# Shaping an antibody interface on ribosomal protein bS16

A tyrosine on a β-strand marks this site on small ribosomal subunit protein bS16 from Desulforudis audaxviator. An antibody Fv gathers its second heavy-chain loop around that ring, while its other loops reach toward an acidic turn and a nearby helix. The structures here are predictions, and every binding outcome is inferred from them without any measurement.

Target sequence: MAVKIRLKRMGAKRDPFYRIVVSDARSPRDGRFIEQIGYYDPLEEPARISVDEAKARVWLQQGAQMTETVRSLFKKSGVLERLGAERAEERG

Starting Fv: VH: QVQLVQSGAEVKKPGASVKVSCKGSGYTFRKSVAHWVRQAPGQRLEWIGEIAPKYGFARYNQKFKGRVTLTVDISASTAYMELSSLRSEDTAVYYCARLLYNGKDRDIWGQGTLVTVSS VL: DVVMTQSPLSLPVTPGEPASISCRSSQSLNSTNSLYSLNWYLQKPGQSPQLLIYGISNRYSGVPDRFSGSGSGTDFTLKISRVEAEDVGVYYCMQRLYEPITFGQGTKVEIK

Backbone model:
């Protein structure tokens, strides 16, 4: 089953934020999701990101794919580096 | 003034639940993350979890294994922490806090709520 | 969990003399976002914790310049250049990079 980690747009027109969600790849972009694993608010200074990294790690180990946007966000925030380090250890 | 005011001390028996409230004032409650931290007698500070009202998202220290629930009432500018299946080792002072996020924020702690669990 | 280990746990000082508190983490706290790395708190007797230093070395608003923080990786230090009577209490380091947030054991500073 194809599972994606993606952003789901929330909030008001001039105060948007995003939920970071796990969903079936066949689901509509704005449809149901399996689980929320974080949030992202680009309008905070600095931008606010929160990720449940334990949950993210489990989903990635099960083959979930990050969208390009999520991957870029996780890279800039350091989340990807932390997940990659622990992921390498678990594979060993 | 910016402050967090917590509910009063509680005495509970093992197996019961406790719900501690934390009312914020002097800042935009909806846009702030509320943290909960406890301190058992003679022990270090221990993070329980956090809740972000704007984003509808809570994160928990796995140590509590689903015994803790964090909620908010945005209209009352109040955060709540409910801890269930209380044990004697849950005896502690429970703090709510708004931890520093950026240079314009304030780092604010409530006065603490003593929860005593005894038979 | 990231284990934070403080040294010493008890620190009697003479007023006017320097004090130094060490904090070590069980894994590196190096990060591109220093605001989430390591903070220092003081809990004065009968009070809630109060922030002294955030992001390893930044003094929080209103904190006297006799307090300074330094370090990187796994080794961090809080220094008080001249201890004053109002500096008594328990000092905690806190890491905020990894979930869960974790604190050191505390260092009790008291006047001898």
């Amino acid at each position: 089953m194809a599972v994606k980690i993606r952003l789901k747009r929330m909030g008001a027109k001039r105060d948007p934020f995003y939920r970071i969600v796990v969903s079936d790849a066949r689901s509509p972009r704005d449809g149901r999701f399996i689980e929320q694993i974080g949030y992202y608010d680009p309008l905070e200074e600095p931008a606010r990101i929160s990720v449940d990294e334990a949950k993210a790690r489990v989903w990635l180990q099960q083959g979930a794919q990050m969208t390009e946007t999520v991957r870029s966000l996780f890279k800039k925030s350091g989340v990807l580096e932390r997940l990659g380090a622990e992921r390498a250890e678990e594979r060993g | 003034q910016v402050q967090l005011v917590q509910s009063g001390a509680e005495v509970k028996k093992p197996g019961a639940s406790v719900k501690v409230s934390c009312k914020g004032s002097g800042y935009t409650f909806r846009k702030s993350v509320a943290h909960w931290v406890r301190q058992a007698p003679g022990q270090r500070l221990e993070w329980i979890g956090e809740i972000a009202p704007k984003y509808g998202f809570a994160r928990y220290n796995q140590k509590f294994k689903g015994r803790v629930t964090l909620t908010v009432d945005i209209s009352a500018s109040t955060a709540y922490m409910e801890l269930s299946s209380l044990r004697s080792e849950d005896t502690a002072v429970y703090y709510c806090a708004r931890l520093l996020y950026n240079g314009k924020d304030r780092d604010i702690w409530g006065q603490g709520t003593l929860v005593t669990v005894s038979s | 969990d990231v284990v934070m280990t403080q040294s010493p746990l008890s620190l009697p000082v003479t007023p006017g003399e320097p004090a130094s508190i060490s904090c070590r983490s069980s894994q590196s706290l190096n990060s591109t976002n220093s605001l989430y790395s390591l903070n220092w708190y003081l809990q004065k007797p009968g009070q809630s914790p109060q922030l002294l230093i955030y992001g390893i070395s930044n003094r929080y608003s209103g904190v006297p310049d006799r307090f300074s923080g330094s370090g990187s990786g796994t080794d961090f230090t809080l220094k008080i250049s001249r201890v004053e009577a109002e500096d008594v209490g328990v000092y905690y380091c806190m890491q905020r990079l990894y979930e869960p947030i974790t604190f050191g054991q505390g260092t009790k500073v008291e006047i001898k």

Antibody residues carry the prefix VH or VL, and residues without a prefix belong to the target. Numbering is sequential along each chain and follows no antibody scheme.

In the starting model, VH Ala52, VH Tyr55 and VH Phe57 of CDR-H2 surround the target's Tyr39. CDR-H3 meets the stretch from Pro46 to Arg48, and CDR-L3 rests against helical Arg82. Each candidate is built on the best design so far, called the incumbent, and compared with it.

## Around the loop from Glu44 to Ala47

VH Lys31Leu + VH Asn102Lys is predicted to weaken binding. In CDR-H1, VH Lys31 grazes Glu44 and Arg48, whereas leucine finds no lasting partner. In CDR-H3, the new lysine trades a faint touch on Glu45 and Pro46 for a salt bridge to Glu44. An added charge pair evidently does not guarantee a gain, although either edit could be responsible for the loss. Both are dropped.

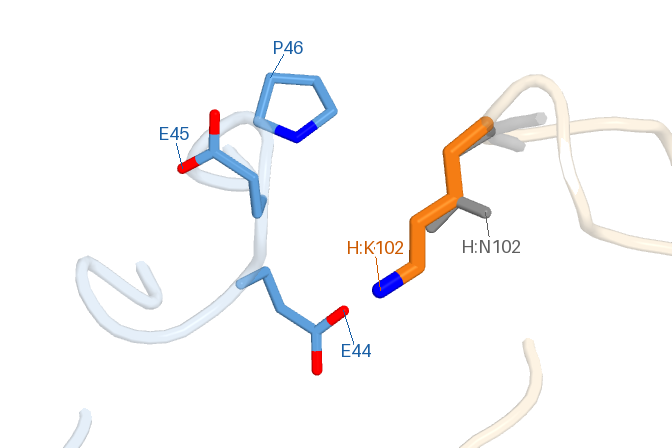
VH Asn102Lys is shown with the old side chain in gray, the new one in orange, and target Glu44, Glu45 and Pro46 in blue. In every panel, a dashed line is a polar contact in that particular model; the discussion ignores those that don't recur across predictions.

VL Asn33Tyr leaves predicted affinity about the same. The asparagine in CDR-L1 has no steady contact, while the longer tyrosine hydrogen-bonds to the Ala47 backbone and lies against Ile49 and Ser77. These additions bring no clear benefit, so the starting design remains the incumbent.

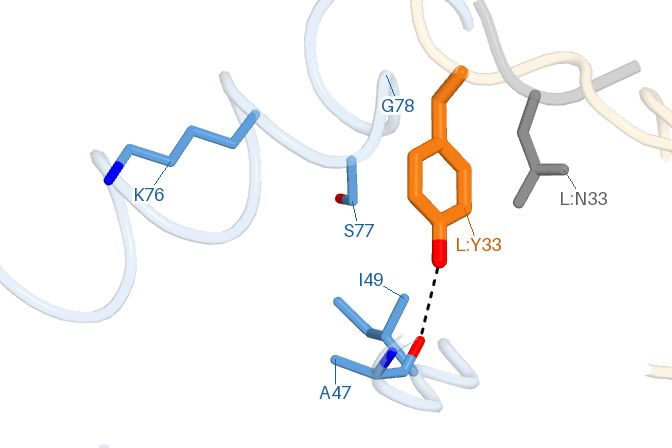
VL Asn33Tyr is shown with target Ala47, Ile49 and Lys76 through Gly78.

VH Tyr101Gln is level with the incumbent by the score. The CDR-H3 tyrosine hydrogen-bonds to the backbone of Pro46, Ala47 and Arg48 and packs against Pro46 and Arg48. Glutamine merely brushes Arg48, although the VH Lys31 backbone gains a hydrogen bond to that arginine. The tyrosine may therefore contribute less than its contacts suggest. The edit is not kept.

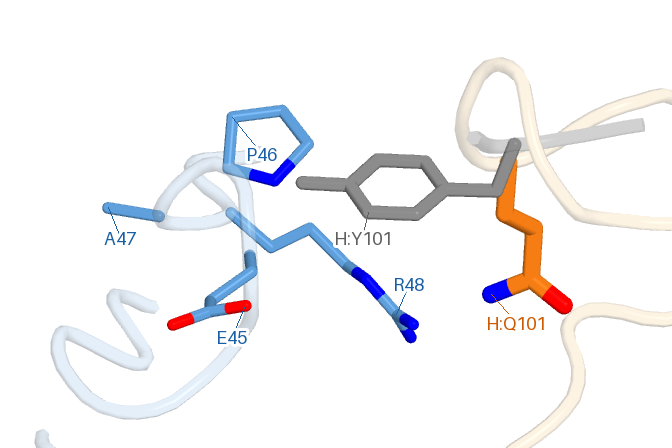
VH Tyr101Gln appears beside target Glu45 through Arg48.

## The aspartates beside Phe17

VH Lys54Arg is expected to reduce affinity. Arginine preserves this CDR-H2 lysine's salt bridges to Asp15 and Asp41 and adds packing against Phe17. Elsewhere contacts come and go, with VH Tyr55 leaving Arg48 and VL Leu97 no longer packing against Arg82. The broader guanidinium group may shift how the antibody sits, even though the charge is conserved. Lysine stays.

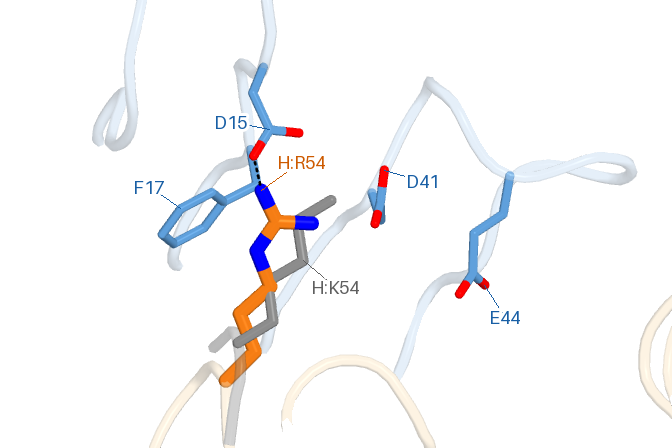
VH Lys54Arg is drawn with target Asp15, Phe17, Asp41 and Glu44.

## The CDR3 loops at Pro46 and Arg82

VH Tyr101His is predicted to strengthen binding, and this candidate becomes the incumbent. Histidine retains the packing against Pro46 and Arg48 but hydrogen-bonds only to the Pro46 backbone, while VH Gln62 gains contact with Ala54. A compact, polar ring may fit this turn more comfortably, though the contacts alone do not explain the gain.

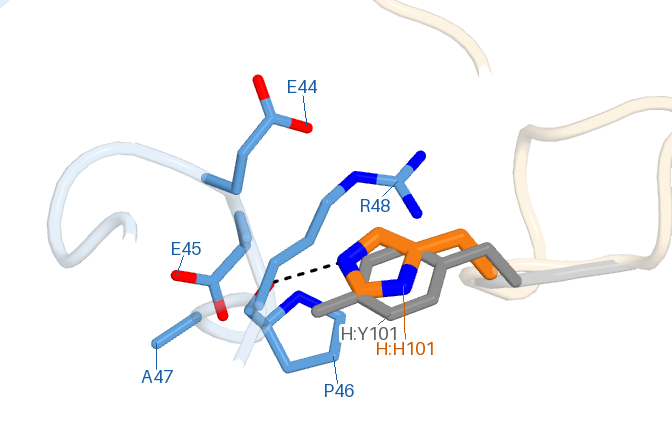
VH Tyr101His is shown against target Glu44 through Arg48.

With VL Tyr98Asp, expected affinity hardly moves. Aspartate keeps this CDR-L3 position against Arg82 and adds a salt bridge to it, but also brings negative charge close to Glu53. The backbone of VL Leu97 loses the hydrogen bond it makes to Arg82 in the incumbent. Gains and costs plausibly cancel, and tyrosine is retained.

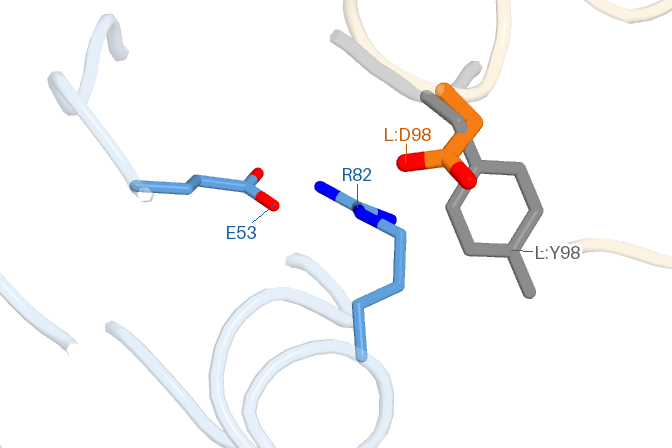
VL Tyr98Asp appears with target Glu53 and Arg82.

VH His101Trp makes no clear difference to predicted binding. Tryptophan still covers Pro46 and Arg48 but gives up the hydrogen bond to Pro46, and VH Lys54 picks up a salt bridge to Glu44. Since a large ring is tolerated, small size alone cannot account for histidine's advantage over tyrosine. Histidine stays.

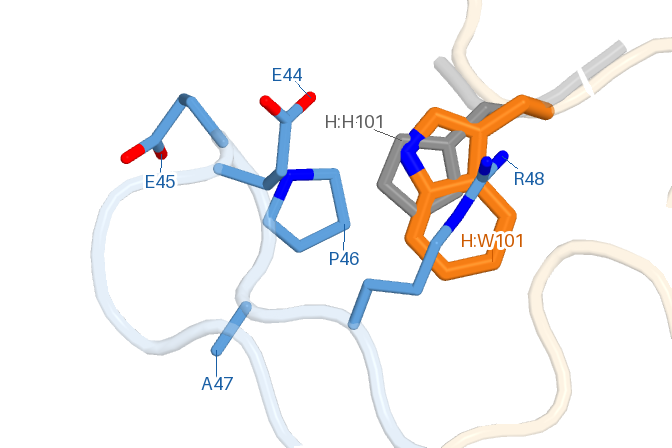
VH His101Trp is drawn beside target Glu44 through Arg48.

VH Lys31His + VH Asn102Arg is inferior by the score. Either side chain at VH position 31 only skims Arg48. In the incumbent, VH Asn102 hydrogen-bonds to the Glu45 backbone, whereas arginine simply leans on that residue. The salt bridge from VH Lys54 to Asp15 also disappears. These polar losses may explain the decline, but the edits cannot be judged separately, and neither is kept.

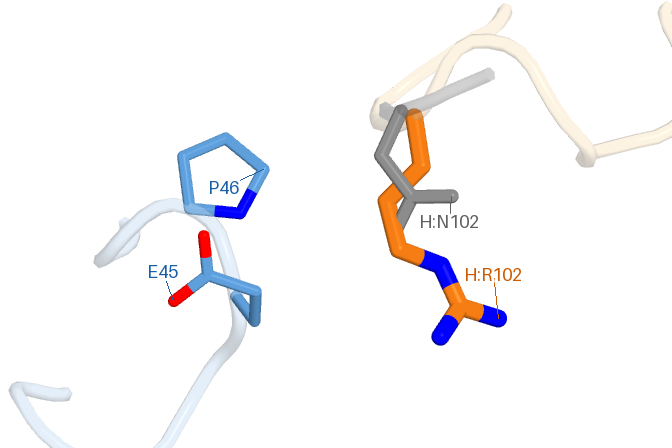
VH Asn102Arg is shown with target Glu45 and Pro46.

## The strand around Tyr39

VH Phe57Asn is predicted to weaken binding greatly. The phenylalanine of CDR-H2 lies across Gln36, Ile37, Gly38 and Tyr39, and asparagine reaches only Tyr39. Nearby, VH Arg59 loses its hydrogen bonds to Ser50 and the Val51 backbone and pairs with Asp52 instead. Because glycine has no side chain, Gly38 probably leaves a flat patch that a broad ring covers much better than a small amide can. Phenylalanine is retained.

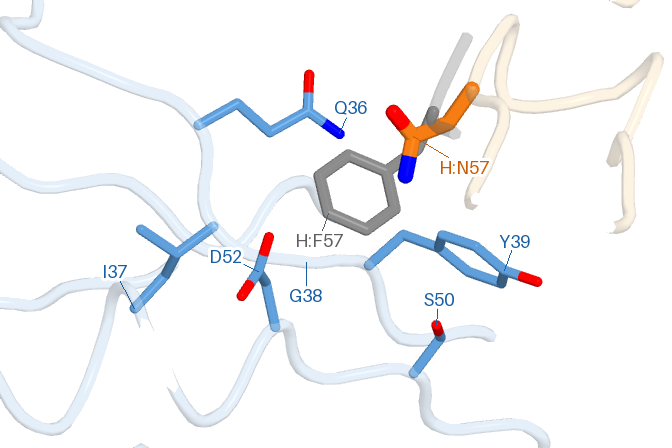
VH Phe57Asn appears with target Gln36 through Tyr39, Ser50 and Asp52.

Reduced affinity is expected from VH Tyr55His. Histidine preserves the hydrogen bond to Asp41 and the packing against Phe17, Tyr39 and Asp41, but it no longer touches Arg48. The VL Leu97 backbone also lets go of Arg82. Shorter reach is a tentative explanation, as several contacts shift together. The incumbent keeps its tyrosine.

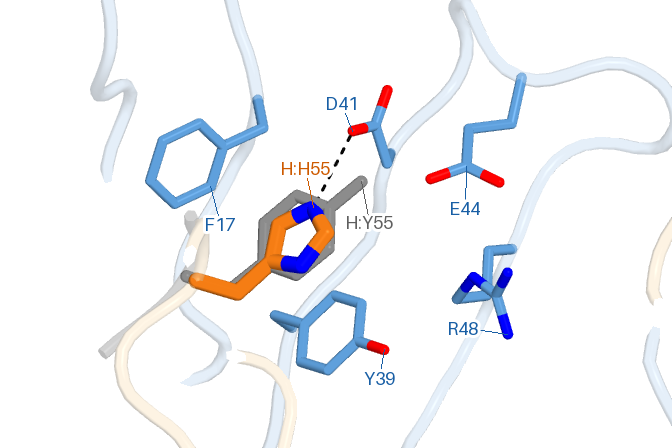
VH Tyr55His is drawn among target Phe17, Tyr39, Asp41 and Arg48.

## The flanks of CDR-H1 and CDR-H3

VH Ala34Thr is neutral by the score. Neither side chain at this CDR-H1 position makes steady contact with the target. Other contacts rearrange, with the VH Tyr55 backbone gaining a hydrogen bond to Gln36 and VH Arg59 losing its bond to Val51, but no net benefit emerges and alanine stays.

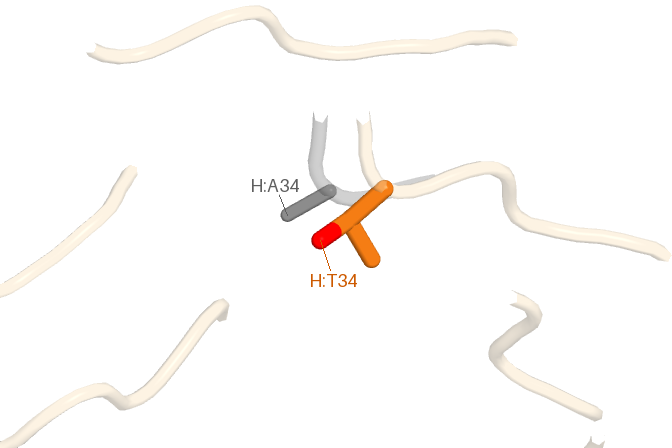
VH Ala34Thr is shown with no target residue close enough to draw.

VH Asn102His is predicted to weaken binding. The ring rests on Glu45 and Pro46 but lacks asparagine's hydrogen bond to the Glu45 backbone. This candidate isolates the position, and it agrees with the paired edits that placed lysine or arginine here. A short, neutral amide seems to suit the loop better than these bulkier groups, and asparagine remains.

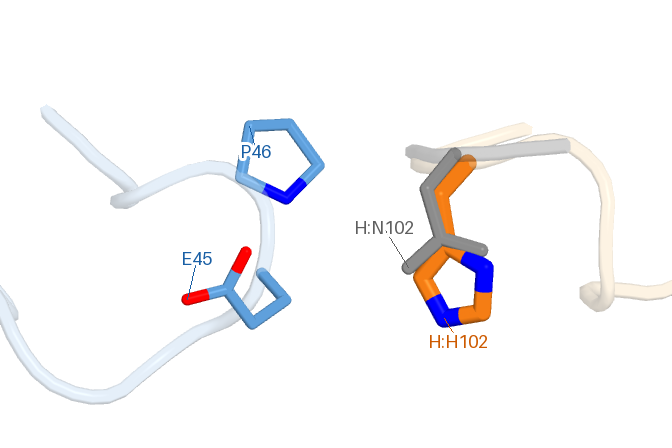
VH Asn102His appears beside target Glu45 and Pro46.

## Across the sheet and helices

VH Tyr55Asn + VL Leu97Trp leaves expected affinity essentially unchanged. Asparagine still touches Phe17 and Tyr39 but loses Asp41 and Arg48. In CDR-L3, tryptophan maintains leucine's contacts with Arg82 and extends to Gly78. That extra packing might offset a loss in CDR-H2, or asparagine might simply be tolerated better than histidine was. The pair cannot distinguish these readings and is not carried forward.

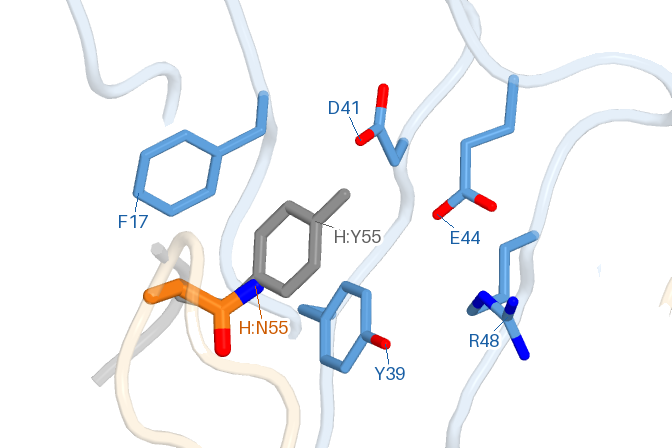
VH Tyr55Asn is shown with target Phe17, Tyr39, Asp41 and Arg48.

VL Leu97Gln roughly ties with the incumbent by the score. Glutamine gives up leucine's packing against Arg82, but the hydrogen bond to that arginine survives, since it comes from the antibody's backbone. The side chain here appears to matter little, and leucine stays.

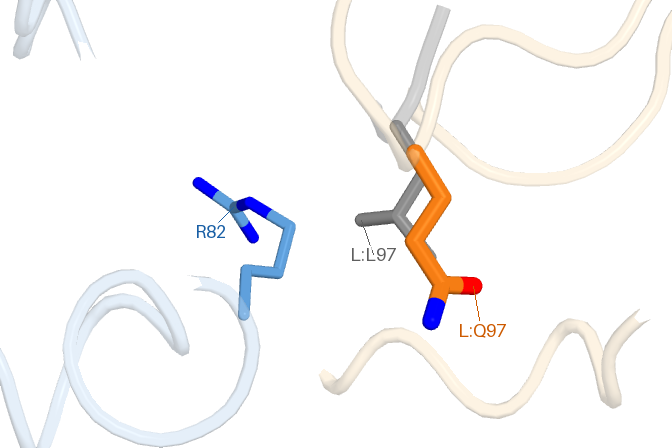
VL Leu97Gln is drawn next to target Arg82.

VL Glu99Gln is expected to enhance affinity and joins VH His101 in a new incumbent. The CDR-L3 glutamate hydrogen-bonds to the Glu53 backbone but holds its negative charge near Asp52. Glutamine keeps that bond, adds another to the Val51 backbone and packs against Glu53. The likely reason is that an amide of almost the same shape removes the repulsion and can donate a hydrogen bond, which a carboxylate cannot.

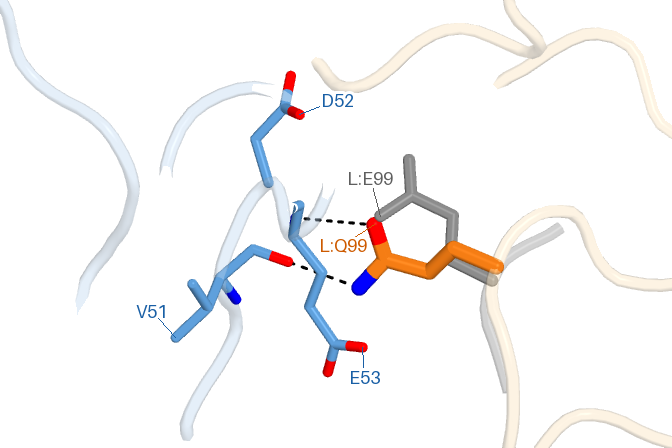
VL Glu99Gln appears with target Val51, Asp52 and Glu53.

VH Gly56Asp + VL Asn33Tyr is superior by the score, and both edits are kept. In CDR-H2, glycine scarcely reaches Gln36, whereas aspartate forms a salt bridge with Arg19 on the sheet. In CDR-L1, tyrosine gives a previously idle position contact with Ser77 and Gly78. The same tyrosine edit is neutral by itself in the starting design, which hints at a role for the aspartate. However, the background and the tyrosine's contacts differ here, so the credit belongs to the pair.

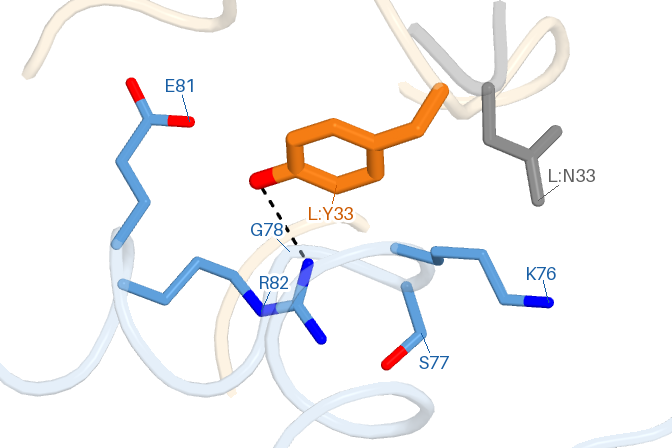
VL Asn33Tyr is shown with target Lys76 through Gly78, Glu81 and Arg82.

## The whole interface

The best design overall carries VH Gly56Asp + VH Tyr101His + VL Asn33Tyr + VL Glu99Gln. It is far superior to the starting Fv by the score, and its interface is modelled with confidence.

Final Fv: VH: QVQLVQSGAEVKKPGASVKVSCKGSGYTFRKSVAHWVRQAPGQRLEWIGEIAPKYDFARYNQKFKGRVTLTVDISASTAYMELSSLRSEDTAVYYCARLLHNGKDRDIWGQGTLVTVSS VL: DVVMTQSPLSLPVTPGEPASISCRSSQSLNSTYSLYSLNWYLQKPGQSPQLLIYGISNRYSGVPDRFSGSGSGTDFTLKISRVEAEDVGVYYCMQRLYQPITFGQGTKVEIK

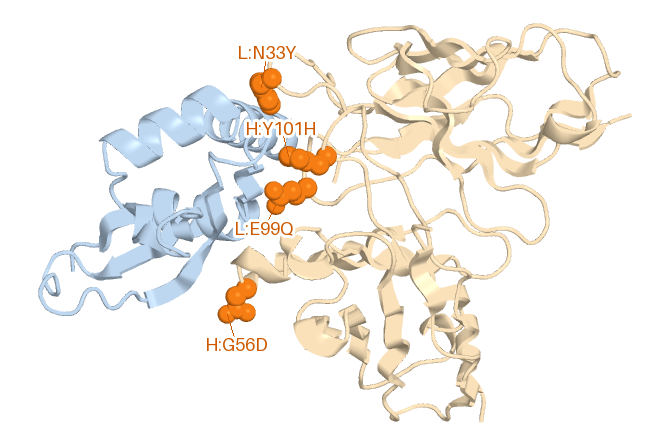
The whole final complex shows the target in pale blue and the antibody in pale orange, with side chains that differ from the start as orange spheres.

The predictions favor a binder anchored on the sheet around Tyr39. That means a broad hydrophobic ring at VH position 57, tyrosine over histidine at VH position 55, and lysine over arginine at VH position 54, facing Asp15 and Asp41. Along the Pro46 loop, they favor histidine at VH position 101, with tryptophan about as good, and a small amide at VH position 102 that can bond to the target's backbone.

Near Asp52, they prefer a neutral hydrogen-bonding side chain at VL position 99. They also favor an acid at VH position 56 facing Arg19 together with a tyrosine at VL position 33 against Ser77 and Gly78. VL positions 97 and 98, beside Arg82, appear more forgiving. The choices to avoid are a small polar residue over Gly38, negative charge beside Asp52, and bulky or basic replacements for VH Asn102, however inviting the neighboring glutamates look.